Client: The target is barstar, the bacterial inhibitor of barnase: MDERREAIEIDLSAVTTPGELHTVLASALGFPDFYGRNWAAFWDAITGLVEMPRRLRLVGWAGFAAQLPDEARHLRGCLADALTQFPEWSAAVEAVEPSTAPDDGGW

The starting antibody Fv is: VH: QVQLVQSGAEVKKPGASVKVSCKGSGYDVDEYYIHWVRQAPGQRLEWIGEISFEDGETKYNQKFKGRVTLTVDISASTAYMELSSLRSEDTAVYYCARARGRQSFDIWGQGTLVTVSS VL: DVVMTQSPLSLPVTPGEPASISCRSSQSLLYRFGRTFLNWYLQKPGQSPQLLIYGASNRYSGVPDRFSGSGSGTDFTLKISRVEAEDVGVYYCMQTLEDPATFGQGTKVEIK

Backbone model:
């Protein structure tokens, strides 16, 4: 029986393009090599292809969301919808800042 | 409300092409694939292929490879299926359906009857 | 291609009685973490298909609780606990684990 990871931390602070975002997400969450690198594929992965952690900490959210607002909207929406539809297997998500910068509460 | 509205029925001759449209409304099309499925009279449903609105990436049933082209116009929230070199056995109702992943096709278009006759 | 086989192909029913439809796949549809890529659709006369069950056993939003799905691996069942007149139509199972996605032949349910 696999024991679910308690937390995974994903650093978004250096992400400047949608392609980089998908690379960072796929690496951190262990997506399979065939990952389609789009939001429908992301949904597939987090709801059925990998074991999500109990908590997912997104570091540098405020800067990321300001720079890539459409990607931030999609990422937040997918993670929130997954938690609603599959609460037993989905991550509770936290937005975190990498230093003394305050959390903007945008989650 | 979430809906997919397809273009109207078509009558074509063998060897021609047909292009069916599928316009989505009431949801964010970027997060979904559009799948195309057909149903010939008295036959089972048959998957044709899928396309992502977000990046235009496609996947085709090998049975139709070389004859089918799927495209999207993101600004119009519309997906298109073009089937070329039509034969009488291509007579069918063609459906589009959305899916957020591989789980399920939850909303379907109304269907487009394509009739191929000489 | 994964072959999906339904039985029966025709199912006359009496209103208020239970109905059961079988679907078998030529290979396992079970994936990681218990995820099963098996869906059920109903196509009512003159309409497009509508989703009933996803993931072998999960009812889609708005689907009455008289519909239930079960099974795993290669053998799946759709049950209707008490058939109503509005339930007539053709029921299809579909797998999406392997490309191409494939459907069963359909089971026509009608009131006798």
């Amino acid at each position: 029986m696999d024991e679910r990871r308690e937390a995974i931390e994903i650093d978004l602070s250096a992400v400047t393009t949608p392609g980089e975002l998908h690379t960072v997400l796929a690496s951190a969450l262990g997506f399979p090599d065939f990952y389609g690198r789009n939001w429908a594929a992301f949904w597939d992965a987090i709801t059925g292809l990998v074991e999500m952690p109990r908590r997912l900490r997104l570091v540098g959210w405020a800067g990321f969301a300001a720079q890539l607002p459409d990607e931030a909207r999609h990422l937040r929406g997918c993670l929130a919808d997954a938690l609603t539809q599959f609460p037993e297997w989905s991550a509770a998500v936290e937005a975190v800042e990498p230093s003394t910068a305050p959390d903007d509460g945008g989650w | 409300q979430v809906q997919l509205v397809q273009s109207g029925a078509e009558v074509k001759k063998p060897g021609a092409s047909v292009k069916v449209s599928c316009k989505g409304s009431g949801y964010d099309v970027d997060e979904y694939y559009i799948h195309w499925v057909r149903q010939a009279p008295g036959q089972r449903l048959e998957w044709i292929g899928e396309i992502s609105f977000e990046d235009g990436e496609t996947k085709y049933n090998q049975k139709f490879k070389g004859r089918v082209t799927l495209t999207v116009d993101i600004s119009a929230s519309t997906a298109y299926m073009e089937l070329s070199s039509l034969r009488s056995e291509d007579t069918a109702v063609y459906y589009c359906a959305r899916a957020r992943g591989r789980q399920s096709f939850d909303i379907w278009g109304q269907g487009t009857l394509v009739t191929v006759s000489s | 291609d994964v072959v999906m086989t339904q039985s029966p192909l025709s199912l006359p029913v009496t209103p208020g009685e239970p109905a059961s439809i079988s679907c078998r796949s030529s290979q396992s549809l079970l994936y990681r973490f218990g995820r099963t890529f098996l869906n059920w659709y109903l196509q009512k006369p003159g309409q497009s298909p509508q989703l009933l069950i996803y993931g072998a056993s999960n009812r889609y939003s708005g689907v009455p609780d008289r519909f239930s799905g079960s099974g795993s691996g290669t053998d799946f069942t759709l049950k209707i606990s008490r058939v109503e007149a509005e339930d007539v139509g053709v029921y299809y199972c579909m797998q999406t684990l392997e490309d191409p996605a494939t459907f069963g032949q359909g089971t026509k349910v009608e009131i006798k």

What does the site look like?

Consultant: It spans helices and loops. I label antibody residues HC or LC for heavy or light chain, numbering each chain sequentially; unlabelled residues are barstar's. HC Asp28, HC Arg100 and HC Arg102 form salt bridges with helical Arg73, Asp81 and Asp44, respectively. HC Glu54 and HC Asp55 meet loop residue Asn38, while the first LC loop covers Thr47 through Glu51. All structures and binding changes here are computed from predicted interfaces, not measured.

Client: What does LC phenylalanine 33 to tyrosine do?

Consultant: It ranks about level with the start, which remains the running best. Either ring rests against Val50 and Glu51, so the hydroxyl seems to add little.

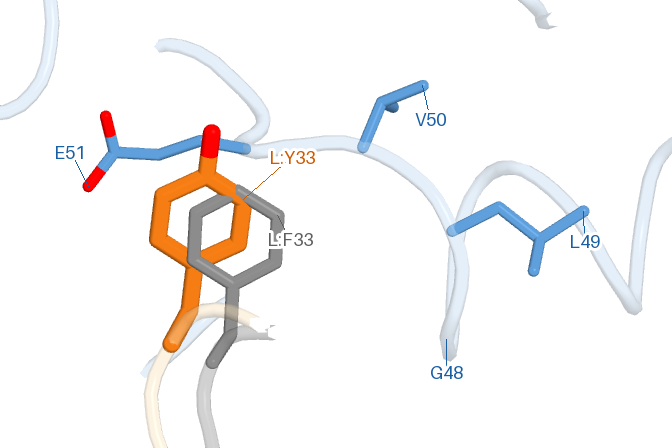
LC phenylalanine 33 to tyrosine beside Val50 and Glu51, with the old side chain gray, the new orange and target residues blue. Dashes in these pictures mark polar contacts in a single prediction; some don't hold up in repeat predictions, and the text doesn't count them.

Client: How about HC tyrosine 33 to glutamate with LC arginine 35 to histidine?

Consultant: That design ranks lower and is dropped. Originally, HC Tyr33 lies against Ala40, while LC Arg35 touches Gly48 and hydrogen-bonds to the Thr47 backbone. Neither replacement can be placed reliably, so the cause is uncertain.

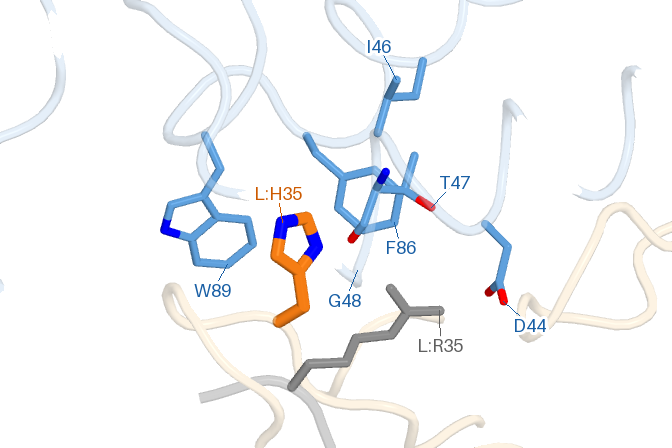
LC arginine 35 to histidine, near Thr47 and Gly48.

Client: And HC glutamate 57 to glutamine with LC phenylalanine 37 to tyrosine?

Consultant: A predicted gain, so both enter the running best. Neither original residue has a steady target contact. Now HC Gln57 hydrogen-bonds to the Gly36 backbone and LC Tyr37 grazes Asp44 and Gly48, though LC Arg35 leaves Gly48. An amide can donate a hydrogen bond where a carboxylate cannot, which may help, but neither mutation is isolated.

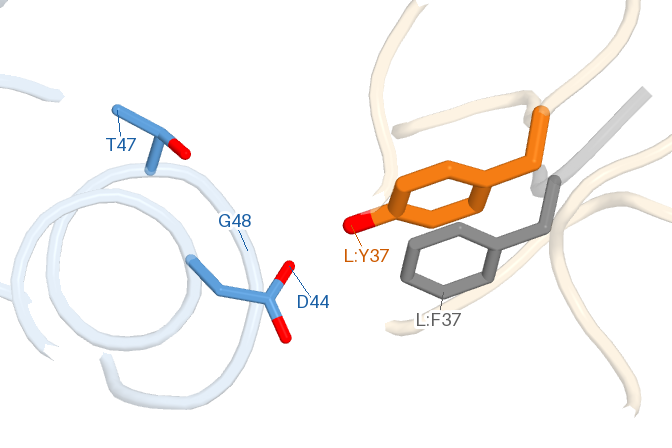
LC phenylalanine 37 to tyrosine, near Asp44, Thr47 and Gly48.

Client: What about HC aspartate 55 to asparagine?

Consultant: It is computed to be unfavorable, so aspartate stays. This second-loop residue trades its hydrogen bond and packing with Asn38 for backbone bonds to Gly36 and Arg37. LC Arg35 regains Gly48, apparently without compensating.

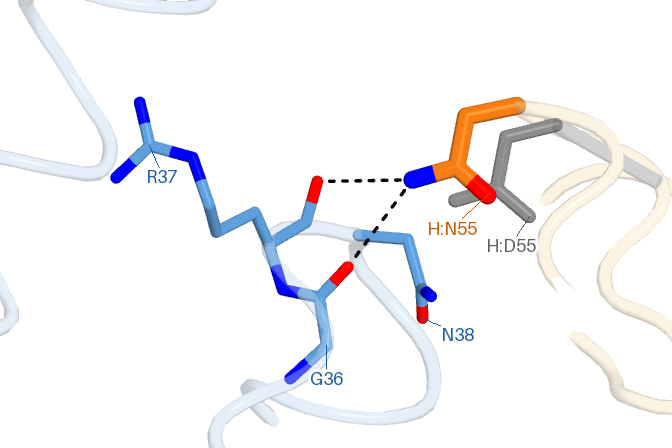
HC aspartate 55 to asparagine, beside Gly36, Arg37 and Asn38.

Client: Suppose HC aspartate 30 to glutamate accompanies HC aspartate 55 to asparagine?

Consultant: The pair ranks below the running best. HC Asn55 only skims Gly36 through Asn38, and HC Gln57 loses its Gly36 bond. HC Asp30 brushes Trp39 and His74, its replacement only His74. Added LC packing against Gly48 and Phe86 does not rescue the design.

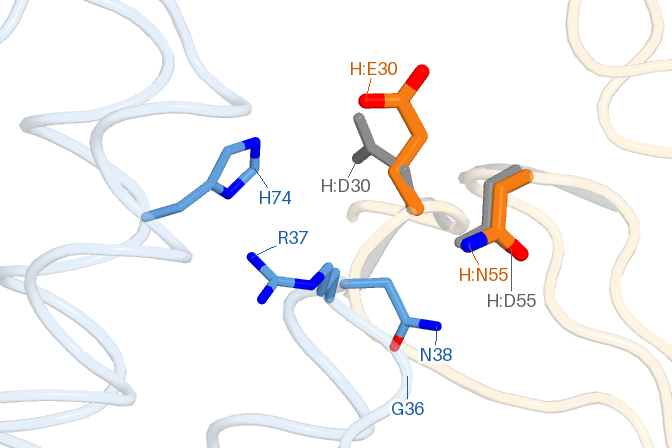
HC aspartate 55 to asparagine and HC aspartate 30 to glutamate, with Asn38 and His74.

Client: And HC aspartate 30 to glutamate alone?

Consultant: Essentially no predicted change, and it is not kept. Both acids sit at the fringe of Trp39 and His74, while LC Tyr54 gains packing against Phe86. This points to HC Asn55 as the pair's liability.

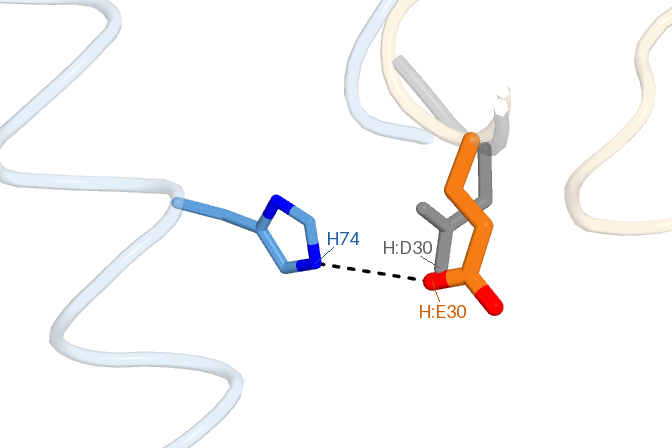
HC aspartate 30 to glutamate, near His74.

Client: What comes of HC aspartate 55 to glutamine with LC glycine 34 to serine?

Consultant: A predicted loss, so neither carries forward. HC Gln55 still touches Asn38, but its hydrogen bond moves to the Arg37 backbone. LC Ser34 reaches Trp89, where glycine has no steady contact. HC Gln57 and HC Arg100 also gain bonds to Asn38 and Trp43, so extra contacts do not guarantee a higher rank.

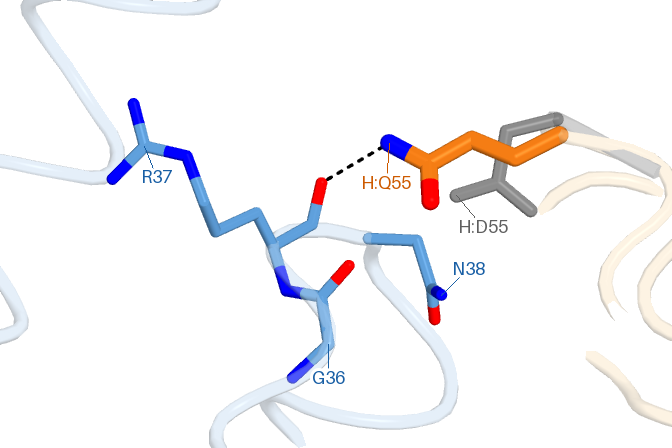
HC aspartate 55 to glutamine, beside Gly36, Arg37 and Asn38.

Client: How does LC alanine 56 to valine fare?

Consultant: It ranks about the same, leaving the running best unchanged. Neither side chain in this second LC loop steadily meets barstar.

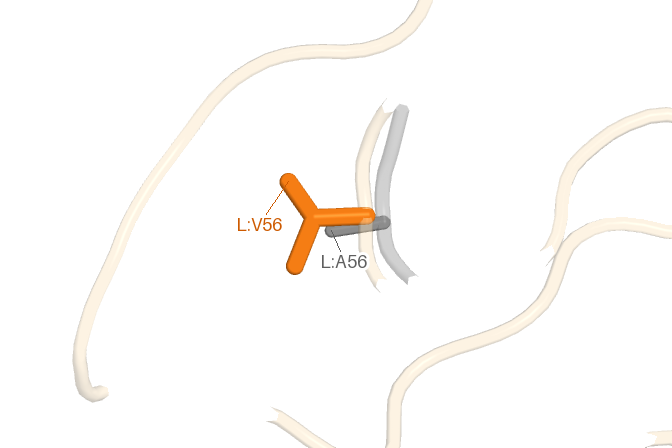
LC alanine 56 to valine, with no target residue close enough to draw.

Client: And HC serine 52 to alanine?

Consultant: This is computed to be favorable and joins the running best. Both residues only graze Asn38, so contacts do not explain it. Removing the hydroxyl might suit the local shape of the second HC loop.

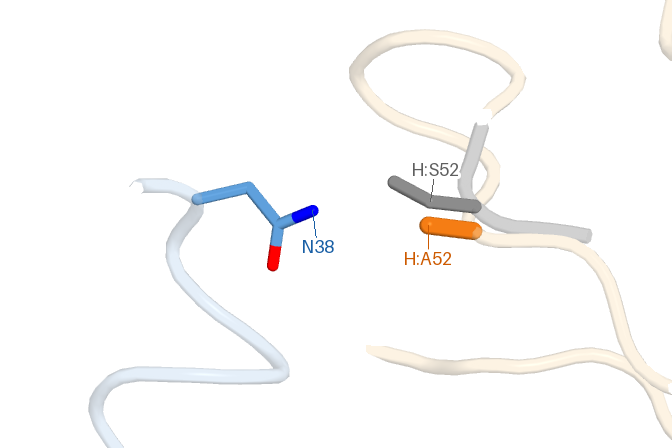
HC serine 52 to alanine, near Asn38.

Client: On that background, what about HC aspartate 30 to glutamate with HC aspartate 55 to asparagine?

Consultant: A large predicted loss, and both are dropped. HC Glu30 keeps the faint contacts with Trp39 and His74. HC Asn55 retains the Asn38 contacts and bonds to the Gly36 backbone, while HC Gln57 loses its bond there. The amides may compete in this design, though that cannot explain every loss with asparagine.

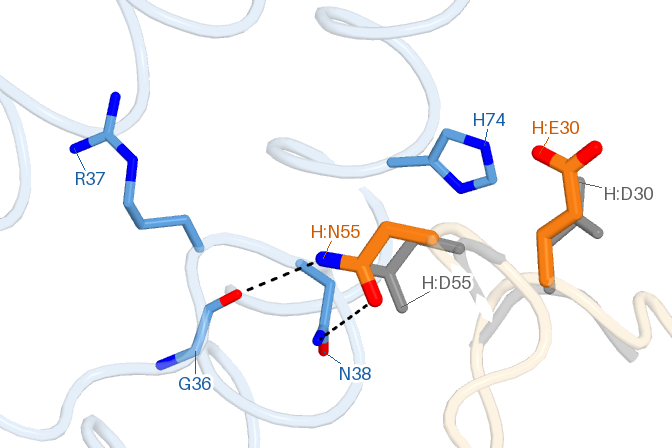
HC aspartate 55 to asparagine and HC aspartate 30 to glutamate, with Gly36, Asn38 and His74.

Client: What about HC tyrosine 32 to isoleucine with LC phenylalanine 33 to leucine?

Consultant: They rank lower, so both rings stay. HC Ile32 still brushes Ala40, LC Leu33 still meets Val50 and Glu51, and HC Asp30 settles against His74. These contacts offer no clear cause, and either mutation could be responsible.

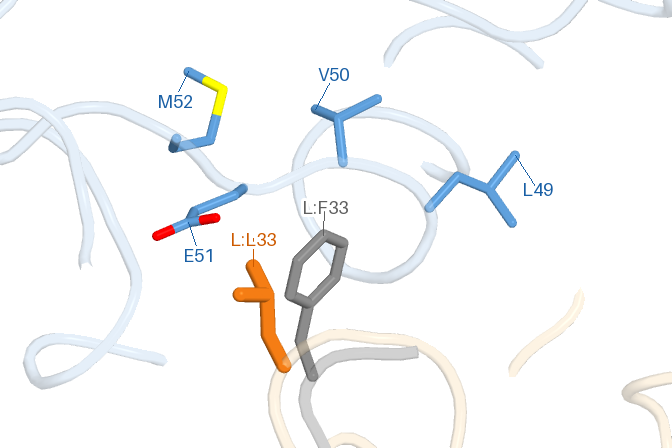
LC phenylalanine 33 to leucine, beside Val50 and Glu51.

Client: And HC tyrosine 33 to phenylalanine with HC arginine 102 to tyrosine?

Consultant: The combination is computed to be unfavorable and is set aside. HC Phe33 extends its packing from Ala40 to Ala41 and Asp44. However, HC Tyr102 gives up arginine's packing and backbone bond with Asp44, merely skimming Thr47. Among other shifts, HC Arg100 exchanges its Asp81 salt bridge for a bond to Gln85. Disturbing the third HC loop's hold on these acids plausibly outweighs the new packing.

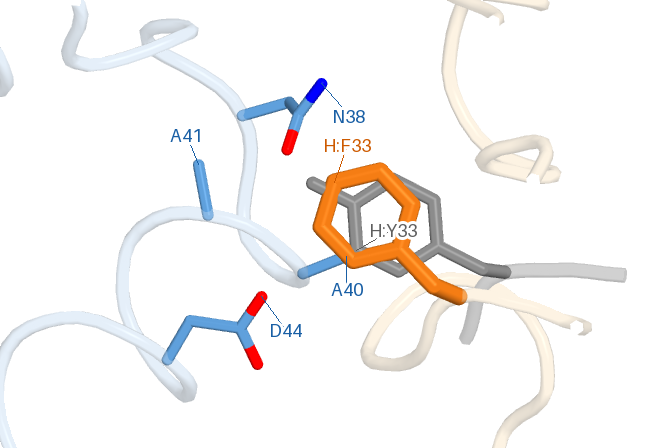
HC tyrosine 33 to phenylalanine, near Ala40, Ala41 and Asp44.

Client: How about HC aspartate 55 to threonine with HC arginine 102 to glycine?

Consultant: That ranks far below the running best. HC Thr55 touches Asn38 without the hydrogen bond, and HC Gln57 loses Gly36. HC Gly102 keeps the backbone bond to Asp44 but has no side chain to pack there. Both sites may contribute.

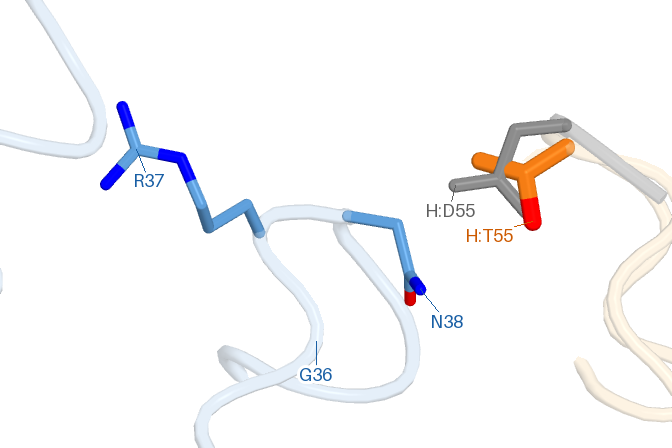
HC aspartate 55 to threonine, beside Gly36, Arg37 and Asn38.

Client: What happens with HC glutamate 31 to tyrosine and HC arginine 100 to histidine?

Consultant: The result is a predicted loss, and neither stays. HC Tyr31 lies along His74, Gly77 and Cys78 but lacks glutamate's His74 hydrogen bond. HC His100 meets Phe86 instead of Trp43 and Asp81. The salt bridges to Asp81 and, from HC Asp28, to Arg73 both vanish, suggesting that ring packing poorly replaces these charge pairs.

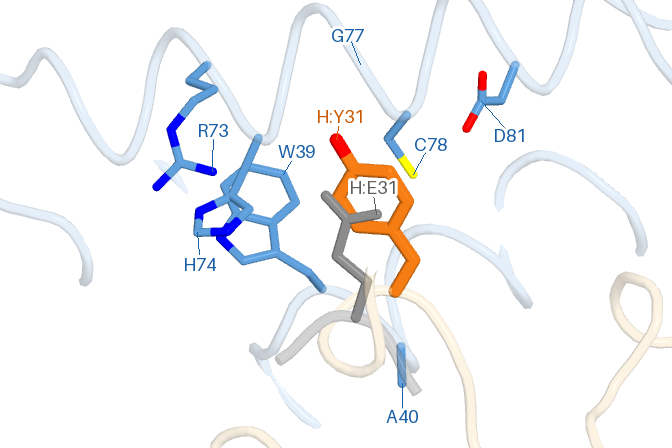
HC glutamate 31 to tyrosine, near His74, Gly77 and Cys78.

Client: And HC valine 29 to phenylalanine with LC alanine 56 to valine?

Consultant: This design ranks higher and becomes the running best. Neither position steadily contacts barstar, before or after. Since the LC mutation alone is neutral on an earlier background, HC Phe29 is the likelier contributor, perhaps by supporting the first HC loop from within.

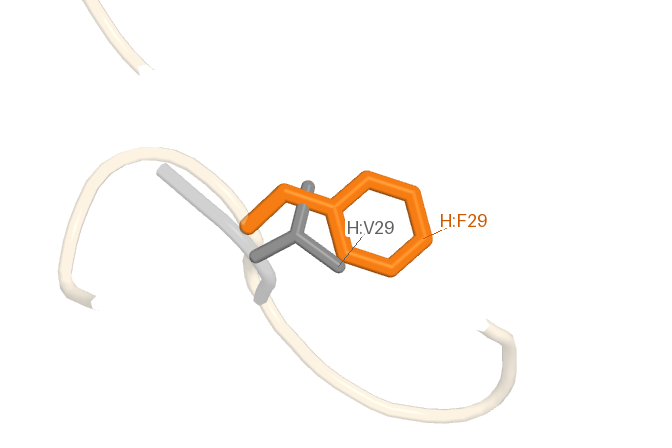
HC valine 29 to phenylalanine, with no target residue close enough to draw.

Client: What does LC phenylalanine 33 to lysine do?

Consultant: The ranking hardly moves, and phenylalanine stays. Lysine swaps packing against Gly48, Val50 and Glu51 for a salt bridge with Glu3, apparently an even trade.

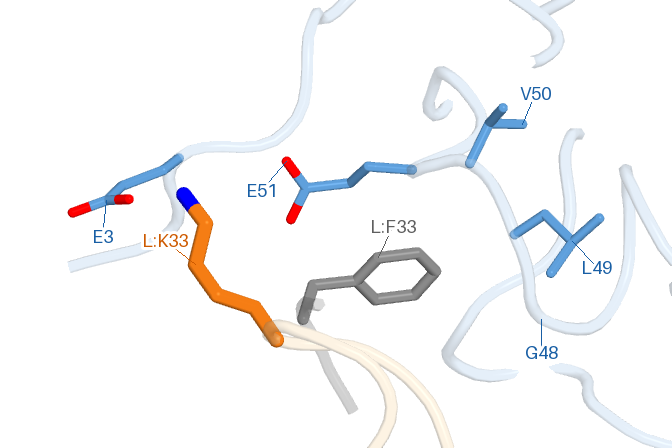
LC phenylalanine 33 to lysine, with Glu3, Val50 and Glu51.

Client: And HC aspartate 55 to asparagine on this running best?

Consultant: It ranks lower and is not kept. Asparagine preserves the Asn38 hydrogen bond and packing and adds a Gly36 backbone bond, so lost contacts are no explanation. Every replacement tried here removes a negative charge, which may be what matters.

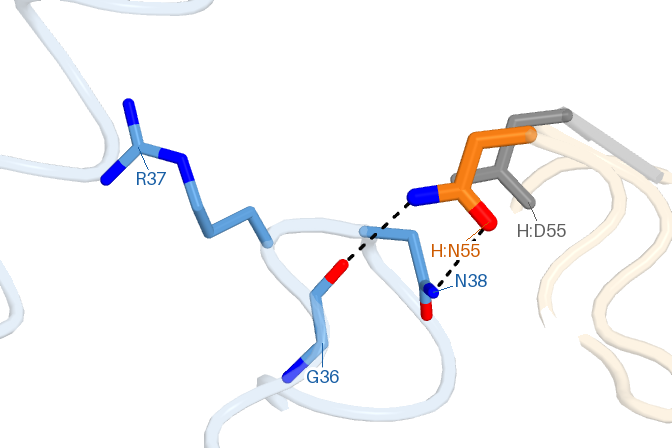
HC aspartate 55 to asparagine, near Gly36, Arg37 and Asn38.

Client: Which design is best overall?

Consultant: The one combining HC valine 29 to phenylalanine, HC serine 52 to alanine, HC glutamate 57 to glutamine, LC phenylalanine 37 to tyrosine and LC alanine 56 to valine. It ranks far higher than the start, with moderate confidence in its predicted interface: VH: QVQLVQSGAEVKKPGASVKVSCKGSGYDFDEYYIHWVRQAPGQRLEWIGEIAFEDGQTKYNQKFKGRVTLTVDISASTAYMELSSLRSEDTAVYYCARARGRQSFDIWGQGTLVTVSS VL: DVVMTQSPLSLPVTPGEPASISCRSSQSLLYRFGRTYLNWYLQKPGQSPQLLIYGVSNRYSGVPDRFSGSGSGTDFTLKISRVEAEDVGVYYCMQTLEDPATFGQGTKVEIK

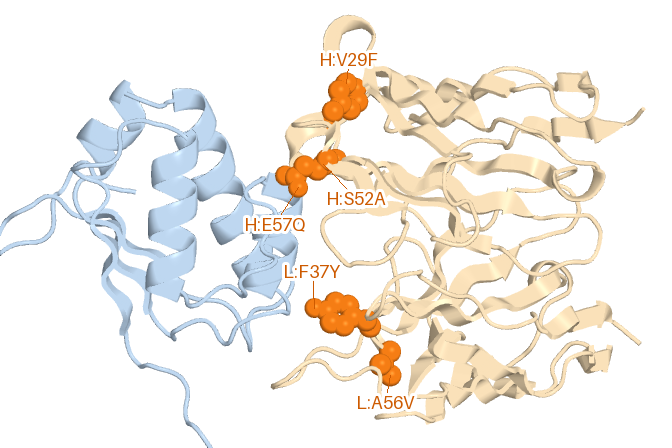
The whole complex, with barstar pale blue, the antibody pale orange and side chains differing from the start as orange spheres.

Client: So what does this target want from a binder?

Consultant: The predictions favor complementary charges along the helices: HC Arg100 at Asp81, HC Arg102 at Asp44 and HC Asp28 at Arg73, with HC Glu31 bonding to His74. At the Gly36 to Asn38 loop, they favor a short acid, HC Asp55, and a small nonpolar neighbor, HC Ala52. An amide at HC 57 and a ring at HC 29 may help, though each arrives with another mutation. LC 33 accepts an aromatic ring against Val50 and Glu51, or lysine reaching Glu3.

They disfavor neutral replacements for HC Asp55, even near-identical asparagine, and designs that give up either third-loop HC arginine, although that evidence comes from paired mutations.